Changing a minibinder against a bacterial DUF4303 domain-containing protein

Target sequence: MLRRCSLETEAVASLLMEVQPALTSAVSTGAREHVARLQAQGIEFYGYALLPGEPFNIGNLVAVTNSEADIQVPPGDEEYFEYRFAVDEWAHWWHDELSAANALLAEANERFASLHTRNPDGFEMDEVEVAYSEGLLEAVVSGLYAAKTSGTFGDKEPFLVVWMSDSDAAIITESVSRLNLPAIADEFIAAF

Starting binder, 93 residues: SIFDGIPPPGSSREELEAARAKILRHLKYKTKRLARLRKKLAELKEELAEADGEDREEVEEAIAFTKSQIASVIRSIASLNRKLARAEELLAQ

Computed backbone of the complex, before any changes:
């Protein structure tokens, strides 16, 4: 048992070392190309998010945007910040923009499944599952960060987030802190 | 862990109260979202009755996706309620 657990940990670490650079690059390239297409179409947004699924199933990345015109309530409404910051309420869902990243995630998930049996509930992940999911999420956040620092969003500084639907995961707040100017991050943390 | 949102047992009362308030705020939001998803599902089922061909297949896919979102929100609410109970237990100490 102890020997097998050590081998699984090493195998998962090796898998992450192979996947993380490629995933970071694919996320960065996919986001950059998607935003360039949105800009060419004259589509404006104050928020741009990547949704990597759930903590126990990181995959099928979706890009989601929202504009000021899409917020359905005025700023004084008690639900205003939910519509502004909860990506689940955002208007525009772009399912096919991260295809290369999604292919990498699918391959990684197949390899991980051969190394470790995932908890079917998903809310009680073991330490191996947590390390794997955190490793994938680090690459997704790093990829979006790389897109930002390469000039993808120009001078506009939109609200950027890696969002997990129907989750209170700390990665949401951590991604906001890493991806945004402090003033934008502080607004999210205070309101949300 | 990036997936753990509750302060540890040695946290200050102020930190525990803030965590509890955040959990309650998220529970309120998710309850409203669940109601909206159930309304959307009902509307999609009405649309299904009138759909044919490729339109029917698209509506069926939307129904399946909406049911999946409902299941996820229900699990999230259950998780938040467990975390709320834990936070309240710590505050009672």
């Amino acid at each position: 048992m102890l020997r097998r657990c050590s081998l699984e940990t090493e195998a998962v670490a090796s898998l992450l070392m192979e996947v993380q650079p490629a995933l970071t690059s694919a996320v960065s390239t996919g986001a950059r190309e998607h935003v360039a297409r949105l800009q060419a179409q004259g589509i404006e947004f104050y928020g741009y998010a990547l949704l990597p699924g759930e903590p126990f199933n990181i995959g099928n990345l979706v890009a989601v945007t929202n504009s000021e015109a899409d917020i359905q309530v005025p700023p004084g409404d008690e639900e205003y910040f939910e519509y502004r910051f909860a990506v689940d309420e955002w208007a525009h869902w772009w399912h096919d923009e991260l295809s290369a990243a999604n292919a990498l995630l699918a391959e990684a998930n197949e390899r991980f499944a051969s190394l470790h049996t995932r908890n079917p509930d998903g809310f009680e992940m073991d330490e191996v599952e947590v390390a794997y999911s955190e490793g994938l999420l680090e690459a997704v956040v790093s990829g979006l960060y790389a897109a930002k620092t390469s000039g993808t969003f120009g001078d506009k500084e939109p609200f950027l987030v890696v969002w997990m639907s129907d989750s209170d995961a700390a990665i949401i707040t951590e991604s906001v802190s890493r991806l945004n100017l402090p003033a934008i991050a502080d607004e999210f943390i205070a309101a949300f | 862990s990036i997936f753990d949102g509750i302060p540890p047992p040695g946290s200050s009362r102020e930190e525990l109260e803030a965590a509890r308030a955040k959990i309650l705020r998220h529970l309120k939001y998710k309850t409203k979202r669940l109601a909206r998803l159930r309304k959307k599902l009902a509307e999609l089922k009405e649309e299904l009755a009138e759909a044919d061909g490729e339109d029917r297949e698209e509506v069926e896919e939307a129904i399946a996706f909406t049911k999946s979102q409902i299941a996820s929100v229900i699990r999230s609410i259950a998780s938040l309620n467990r975390k709320l109970a834990r936070a309240e237990e710590l505050l009672a100490q």

The site was a largely acidic surface of helices and loops, including the target's Glu79, Glu82, Asp88, Glu89, Asp166 and Asp168, alongside a nonpolar patch around Pro55, Phe123 and Met125. The binder met it with an N-terminal loop and two helices. Nothing was tested at the bench, so every structure and every effect on binding here is a model's prediction.

The first round made R25Q in the binder's first helix, where Arg25 only grazed the target's Glu82, Ala191 and Phe192. Once it was introduced, the predicted interaction persisted essentially unaltered, and the starting binder remained the working design. Gln25 hydrogen-bonded to the target backbone at Ala190 and Ala191 and rested against Phe192. Salt bridges came and went elsewhere, perhaps cancelling any gain.

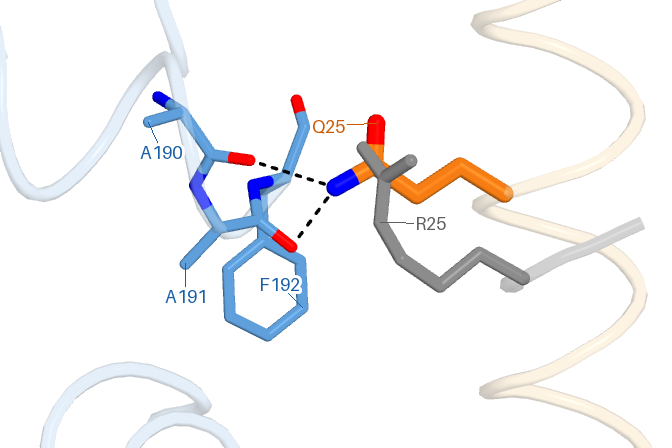
R25Q beside the target's Ala190, Ala191 and Phe192, with the old side chain gray, the new one orange and target residues blue. Throughout, dashed lines are the polar contacts of just the one model drawn; some don't hold up in repeat predictions, and the text doesn't count them.

Round 2 made D4E in the binder's N-terminal loop, where Asp4 brushed the target's Ala170. The variant was predicted to bind about as well and was set aside. Glu4 found no lasting partner, so a longer acid apparently offered nothing.

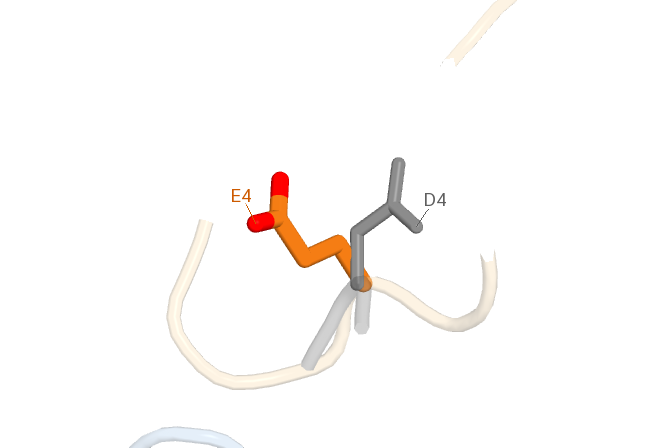
D4E, with no target residue near enough to draw.

Round 3 made S76N in the second helix. The binder's Ser76 lay against the target's Asp166 and hydrogen-bonded to its backbone. Modelled recognition was intact, and the working design stayed the same. Asn76 kept the packing without the hydrogen bond, which suggested that bond was dispensable.

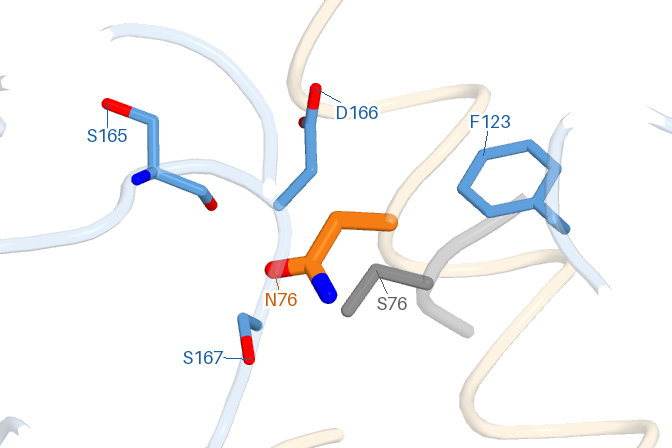
S76N with the target's Phe123, Ser165, Asp166 and Ser167.

Round 4 made R25E, replacing the binder arginine that lightly touched the target's Glu82, Ala191 and Phe192. After this change, the binder was expected to bind far more loosely, and it was dropped. The complex could not be modelled with confidence. Since neutral glutamine had been tolerated, the likely trouble was placing a negative charge near an acidic surface.

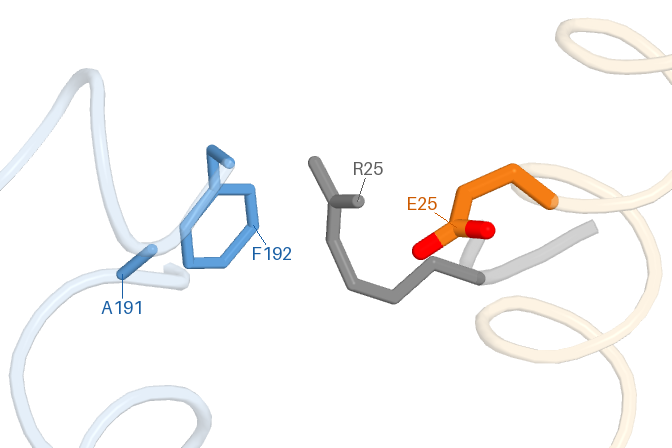
R25E beside the target's Ala191 and Phe192.

Round 5 made K32R in the first helix, where the binder's Lys32 packed and formed a salt bridge with the target's Glu79. The computed verdict was beneficial, and this became the working design. In a shifted pose, Arg32 bridged the target's Glu79 and Glu89 and hydrogen-bonded to Tyr83, while the binder's Arg25 paired with the target's Asp168. Arginine's broad guanidinium group can engage several partners at once, which plausibly suited this cluster.

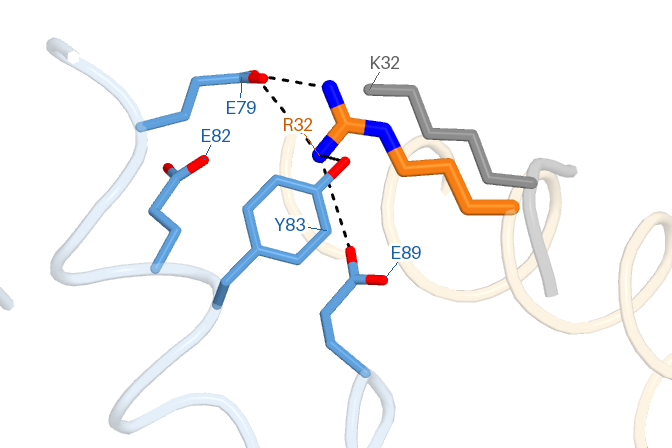
K32R with the target's Glu79, Glu82, Tyr83 and Glu89, the old binder overlaid on the new pose.

Round 6 made G5D at a binder loop position with no regular target contact. With it in place, the predicted interaction strengthened, and the change was carried forward. Asp5 hydrogen-bonded to the target's Ser167 and the backbone of Asp168. Meanwhile the binder's Asp4 left Asp168, which it had approached in the previous pose, giving up a hydrogen bond but also a like-charge pairing. The new bonds and that relief may both have helped.

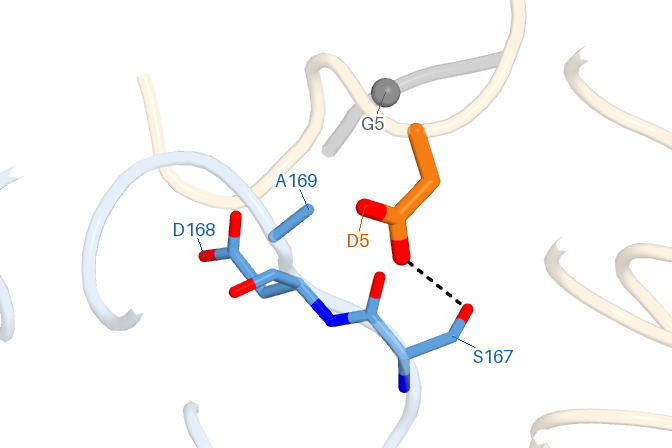
G5D with the target's Ser167, Asp168 and Ala169, the old binder overlaid on the new pose.

Round 7 made R33S in the first helix. The binder's Arg33 lay against the target's Trp93 and Asp88, forming a salt bridge with the latter. The variant was predicted to bind much worse and was discarded. Ser33 scarcely reached Asp88, and presumably lacked both the length and the charge needed there.

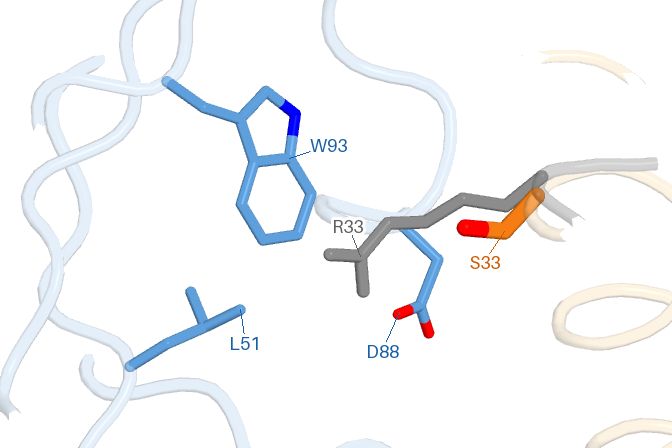
R33S with the target's Leu51, Asp88 and Trp93.

Round 8 made K30Q in the same helix. The binder's Lys30 formed a salt bridge with the target's Asp88 and a hydrogen bond to the backbone of Ser165. Modelled recognition was poorer, so lysine stayed. The pose moved, leaving Gln30 in faint contact with the target's Asp166. A neutral amide was probably a weak substitute for a cation between acidic loops.

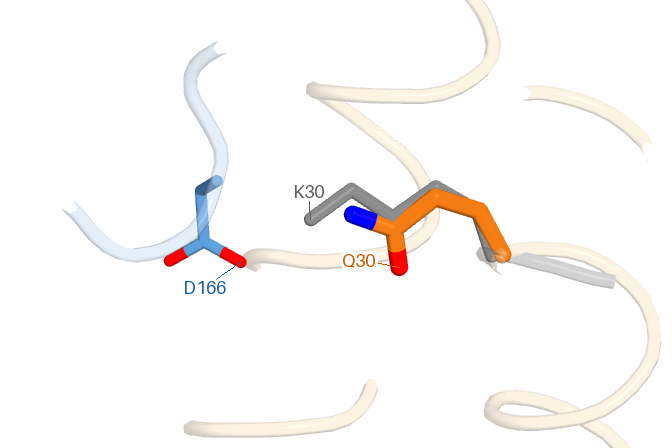
K30Q beside the target's Asp166, the old binder overlaid on the new pose.

Round 9 made R36N farther along that helix. The binder's Arg36 paired with the target's Glu89 and hydrogen-bonded to the backbone of Asp88. After the change, predicted binding was looser, and it was not kept. Asn36, shorter and uncharged, held neither contact, which likely explained the loss.

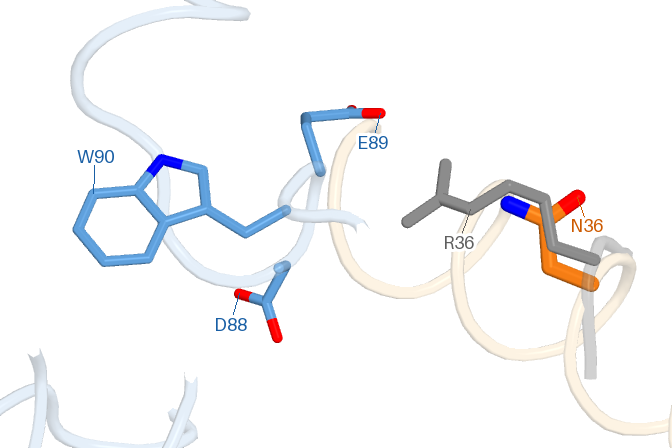
R36N with the target's Asp88, Glu89 and Trp90.

Round 10 made R33I, again replacing the binder arginine that engaged the target's Asp88 and Trp93. The computed verdict was strongly detrimental, and Arg33 was retained. No reliable binding arrangement emerged. Taken with serine, this suggested that nonpolar bulk could not replace a long cation beside an acid and an aromatic ring.

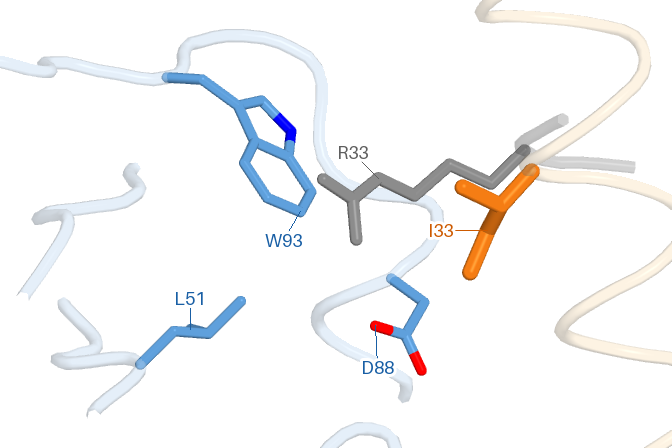
R33I with the target's Leu51, Asp88 and Trp93.

Round 11 made L80N in the second helix, where the binder's Leu80 rested on the target's Asp166. Once it was introduced, the modelled interaction weakened, so the working design stood. Asn80 gained a hydrogen bond to Asp166, but the binder's His26, Tyr29 and Lys30 each lost some packing. The polar contact apparently did not repay the disturbed fit.

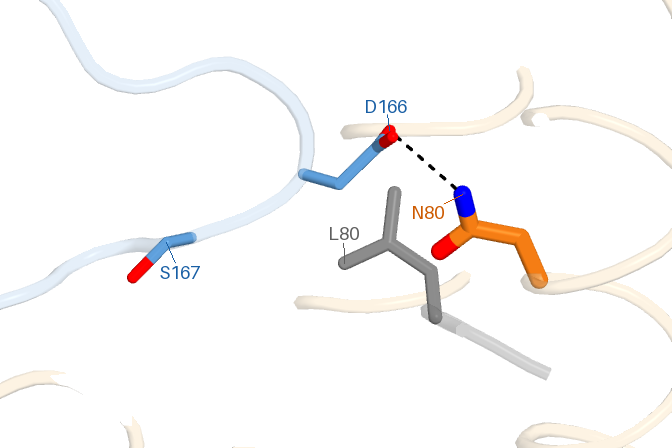
L80N with the target's Asp166 and Ser167.

Round 12 made R36G, removing the binder side chain that held the target's Glu89 and Asp88 backbone. The variant was predicted to bind worse and was left behind. Gly36 had no stable contact with the target, and glycine may also have loosened the helix.

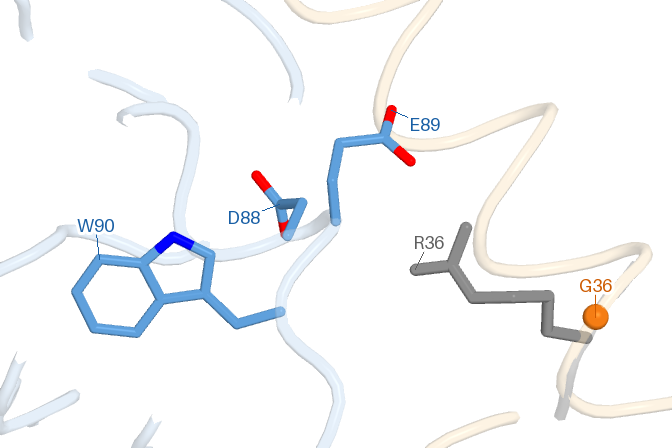
R36G with the target's Asp88, Glu89 and Trp90.

Round 13 made R36S at the same binder arginine, partner to the target's Glu89 and Asp88. Computed recognition was poorer, and arginine remained. Ser36 also failed to engage the target. With asparagine, glycine and serine faring alike, lost reach and charge seemed the common cause.

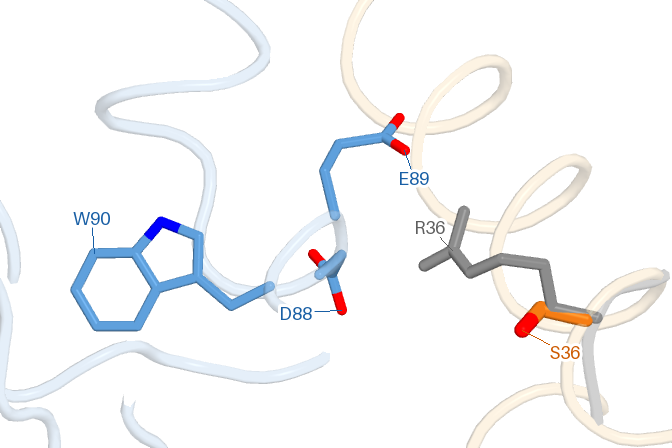
R36S with the target's Asp88, Glu89 and Trp90.

Round 14 made L80I, exchanging the binder leucine on the target's Asp166 for its isomer. Afterward the binder was expected to bind more loosely, and leucine was kept. Ile80 only skimmed Asp166. As both polar and nonpolar replacements had lost ground, leucine's particular shape probably mattered.

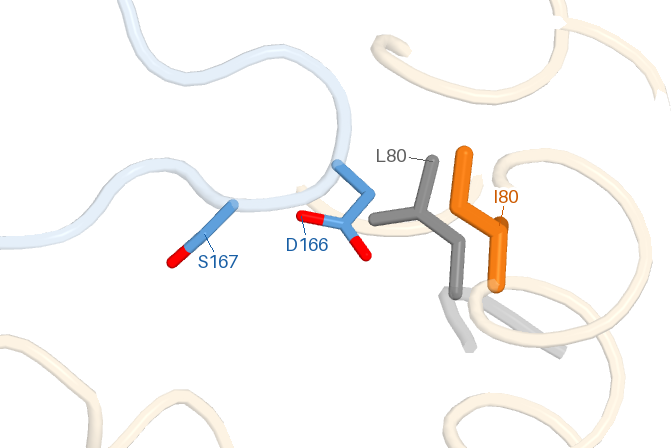
L80I with the target's Asp166 and Ser167.

Round 15 made D4L in the loop, where the binder's Asp4 by then had no persistent target contact. The predicted effect was beneficial, and the change joined G5D/K32R in the working design. The pose shifted, and Leu4 lay along the target's Asp166, Ser167 and Asp168, with a main-chain hydrogen bond to Asp166. The binder's Ile2 and Phe3 gained packing on the target's Met164, though Asp5 lost its bond to the target's Ser167. Shedding the charge, which glutamate had preserved, likely let the loop settle against this acidic stretch.

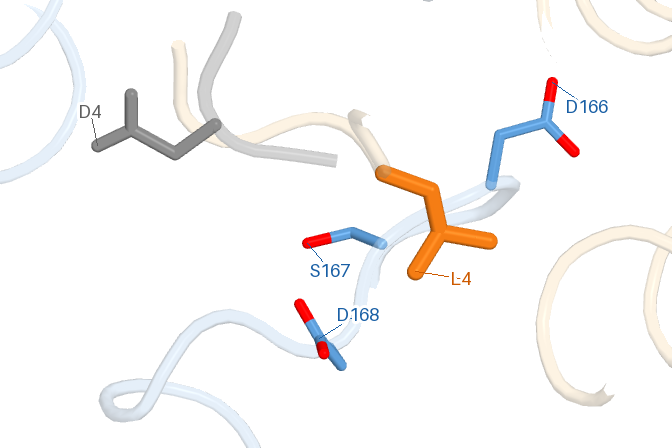
D4L with the target's Asp166, Ser167 and Asp168, the old binder overlaid on the new pose.

Round 16 made R32K, restoring lysine where the binder's Arg32 bridged the target's Glu79 and Glu89. Once it was introduced, the predicted interaction weakened sharply, so arginine stayed. Lys32 formed both salt bridges too. The contacts therefore did not explain the drop, although it agreed with the preference seen in round 5.

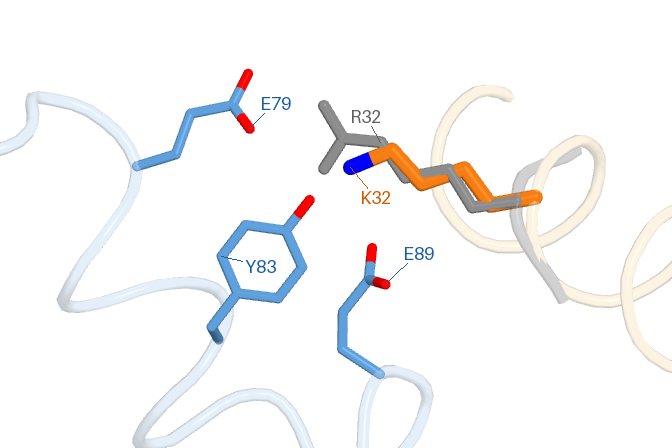
R32K with the target's Glu79, Tyr83 and Glu89.

Round 17 made K28E in the first helix, where the binder's Lys28 now formed salt bridges with the target's Glu79 and Glu82. The variant was predicted to bind far worse and was dropped. Glu28 kept no contact, the pose shifted, and the binder's Ile2 and Phe3 came off the target's Met164. Reversing the charge probably turned attraction into repulsion.

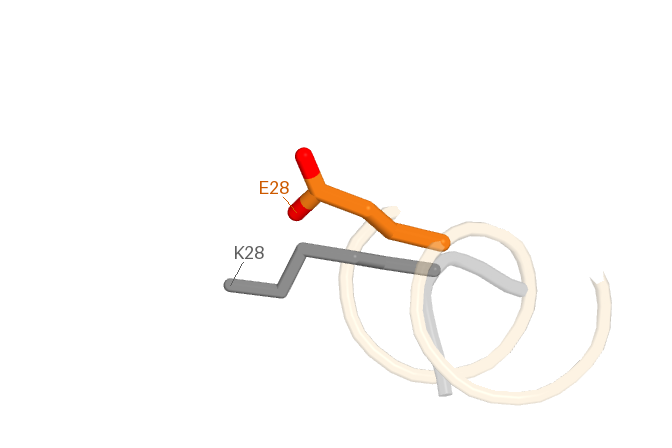
K28E, the old binder overlaid on the new pose, with no target residue near enough to draw.

Round 18 made F65Y in the second helix, where the binder's Phe65 leaned on the target's His95. Modelled recognition was intact, and the working design was unchanged. Tyr65 packed against the same histidine, its hydroxyl seemingly adding nothing.

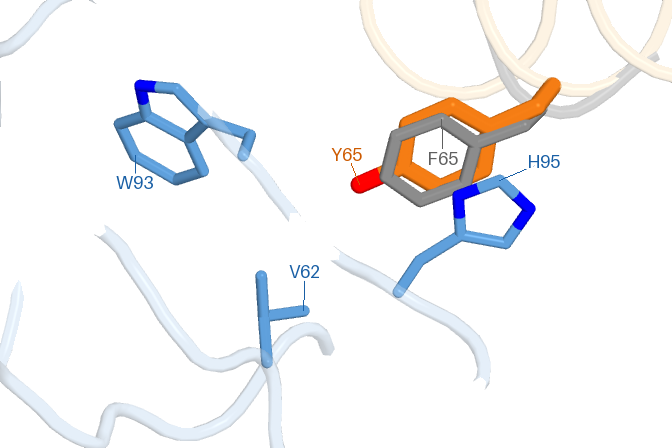
F65Y with the target's Val62, Trp93 and His95.

The best design overall carried D4L/G5D/K32R. It was predicted to bind far better than the starting binder, with a confidently modelled interface.

Final binder: SIFLDIPPPGSSREELEAARAKILRHLKYKTRRLARLRKKLAELKEELAEADGEDREEVEEAIAFTKSQIASVIRSIASLNRKLARAEELLAQ

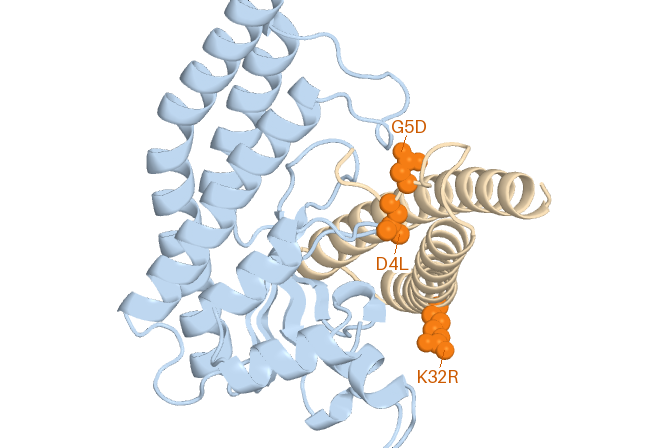
The whole final complex, with the target pale blue, the binder pale orange and side chains differing from the start as orange spheres.

The predictions favored long, positive side chains along the binder's first helix: Lys28 for the target's Glu79 and Glu82, Lys30 for Asp88 and Asp166, Arg32 for Glu79 and Glu89, Arg33 against Trp93, and Arg36 for Glu89 and the Asp88 backbone. At binder position 32, arginine was preferred even over lysine.

They also favored a nonpolar N-terminal loop, with the binder's Ile2 and Phe3 on the target's Met125 and Met164 and Leu4 along Asp166 to Asp168, though only position 4 of these was varied. Aspartate beat glycine at binder position 5, but ended up near the target's Glu124 and was not retested in that pose. On the second helix, leucine was preferred at position 80, while 65 accepted tyrosine and 76 accepted asparagine. The changes to avoid, by these predictions, were acids at binder positions 25 and 28, shorter or neutral residues at 30, 33 and 36, and trading Leu80's fit for a hydrogen bond or a differently branched side chain.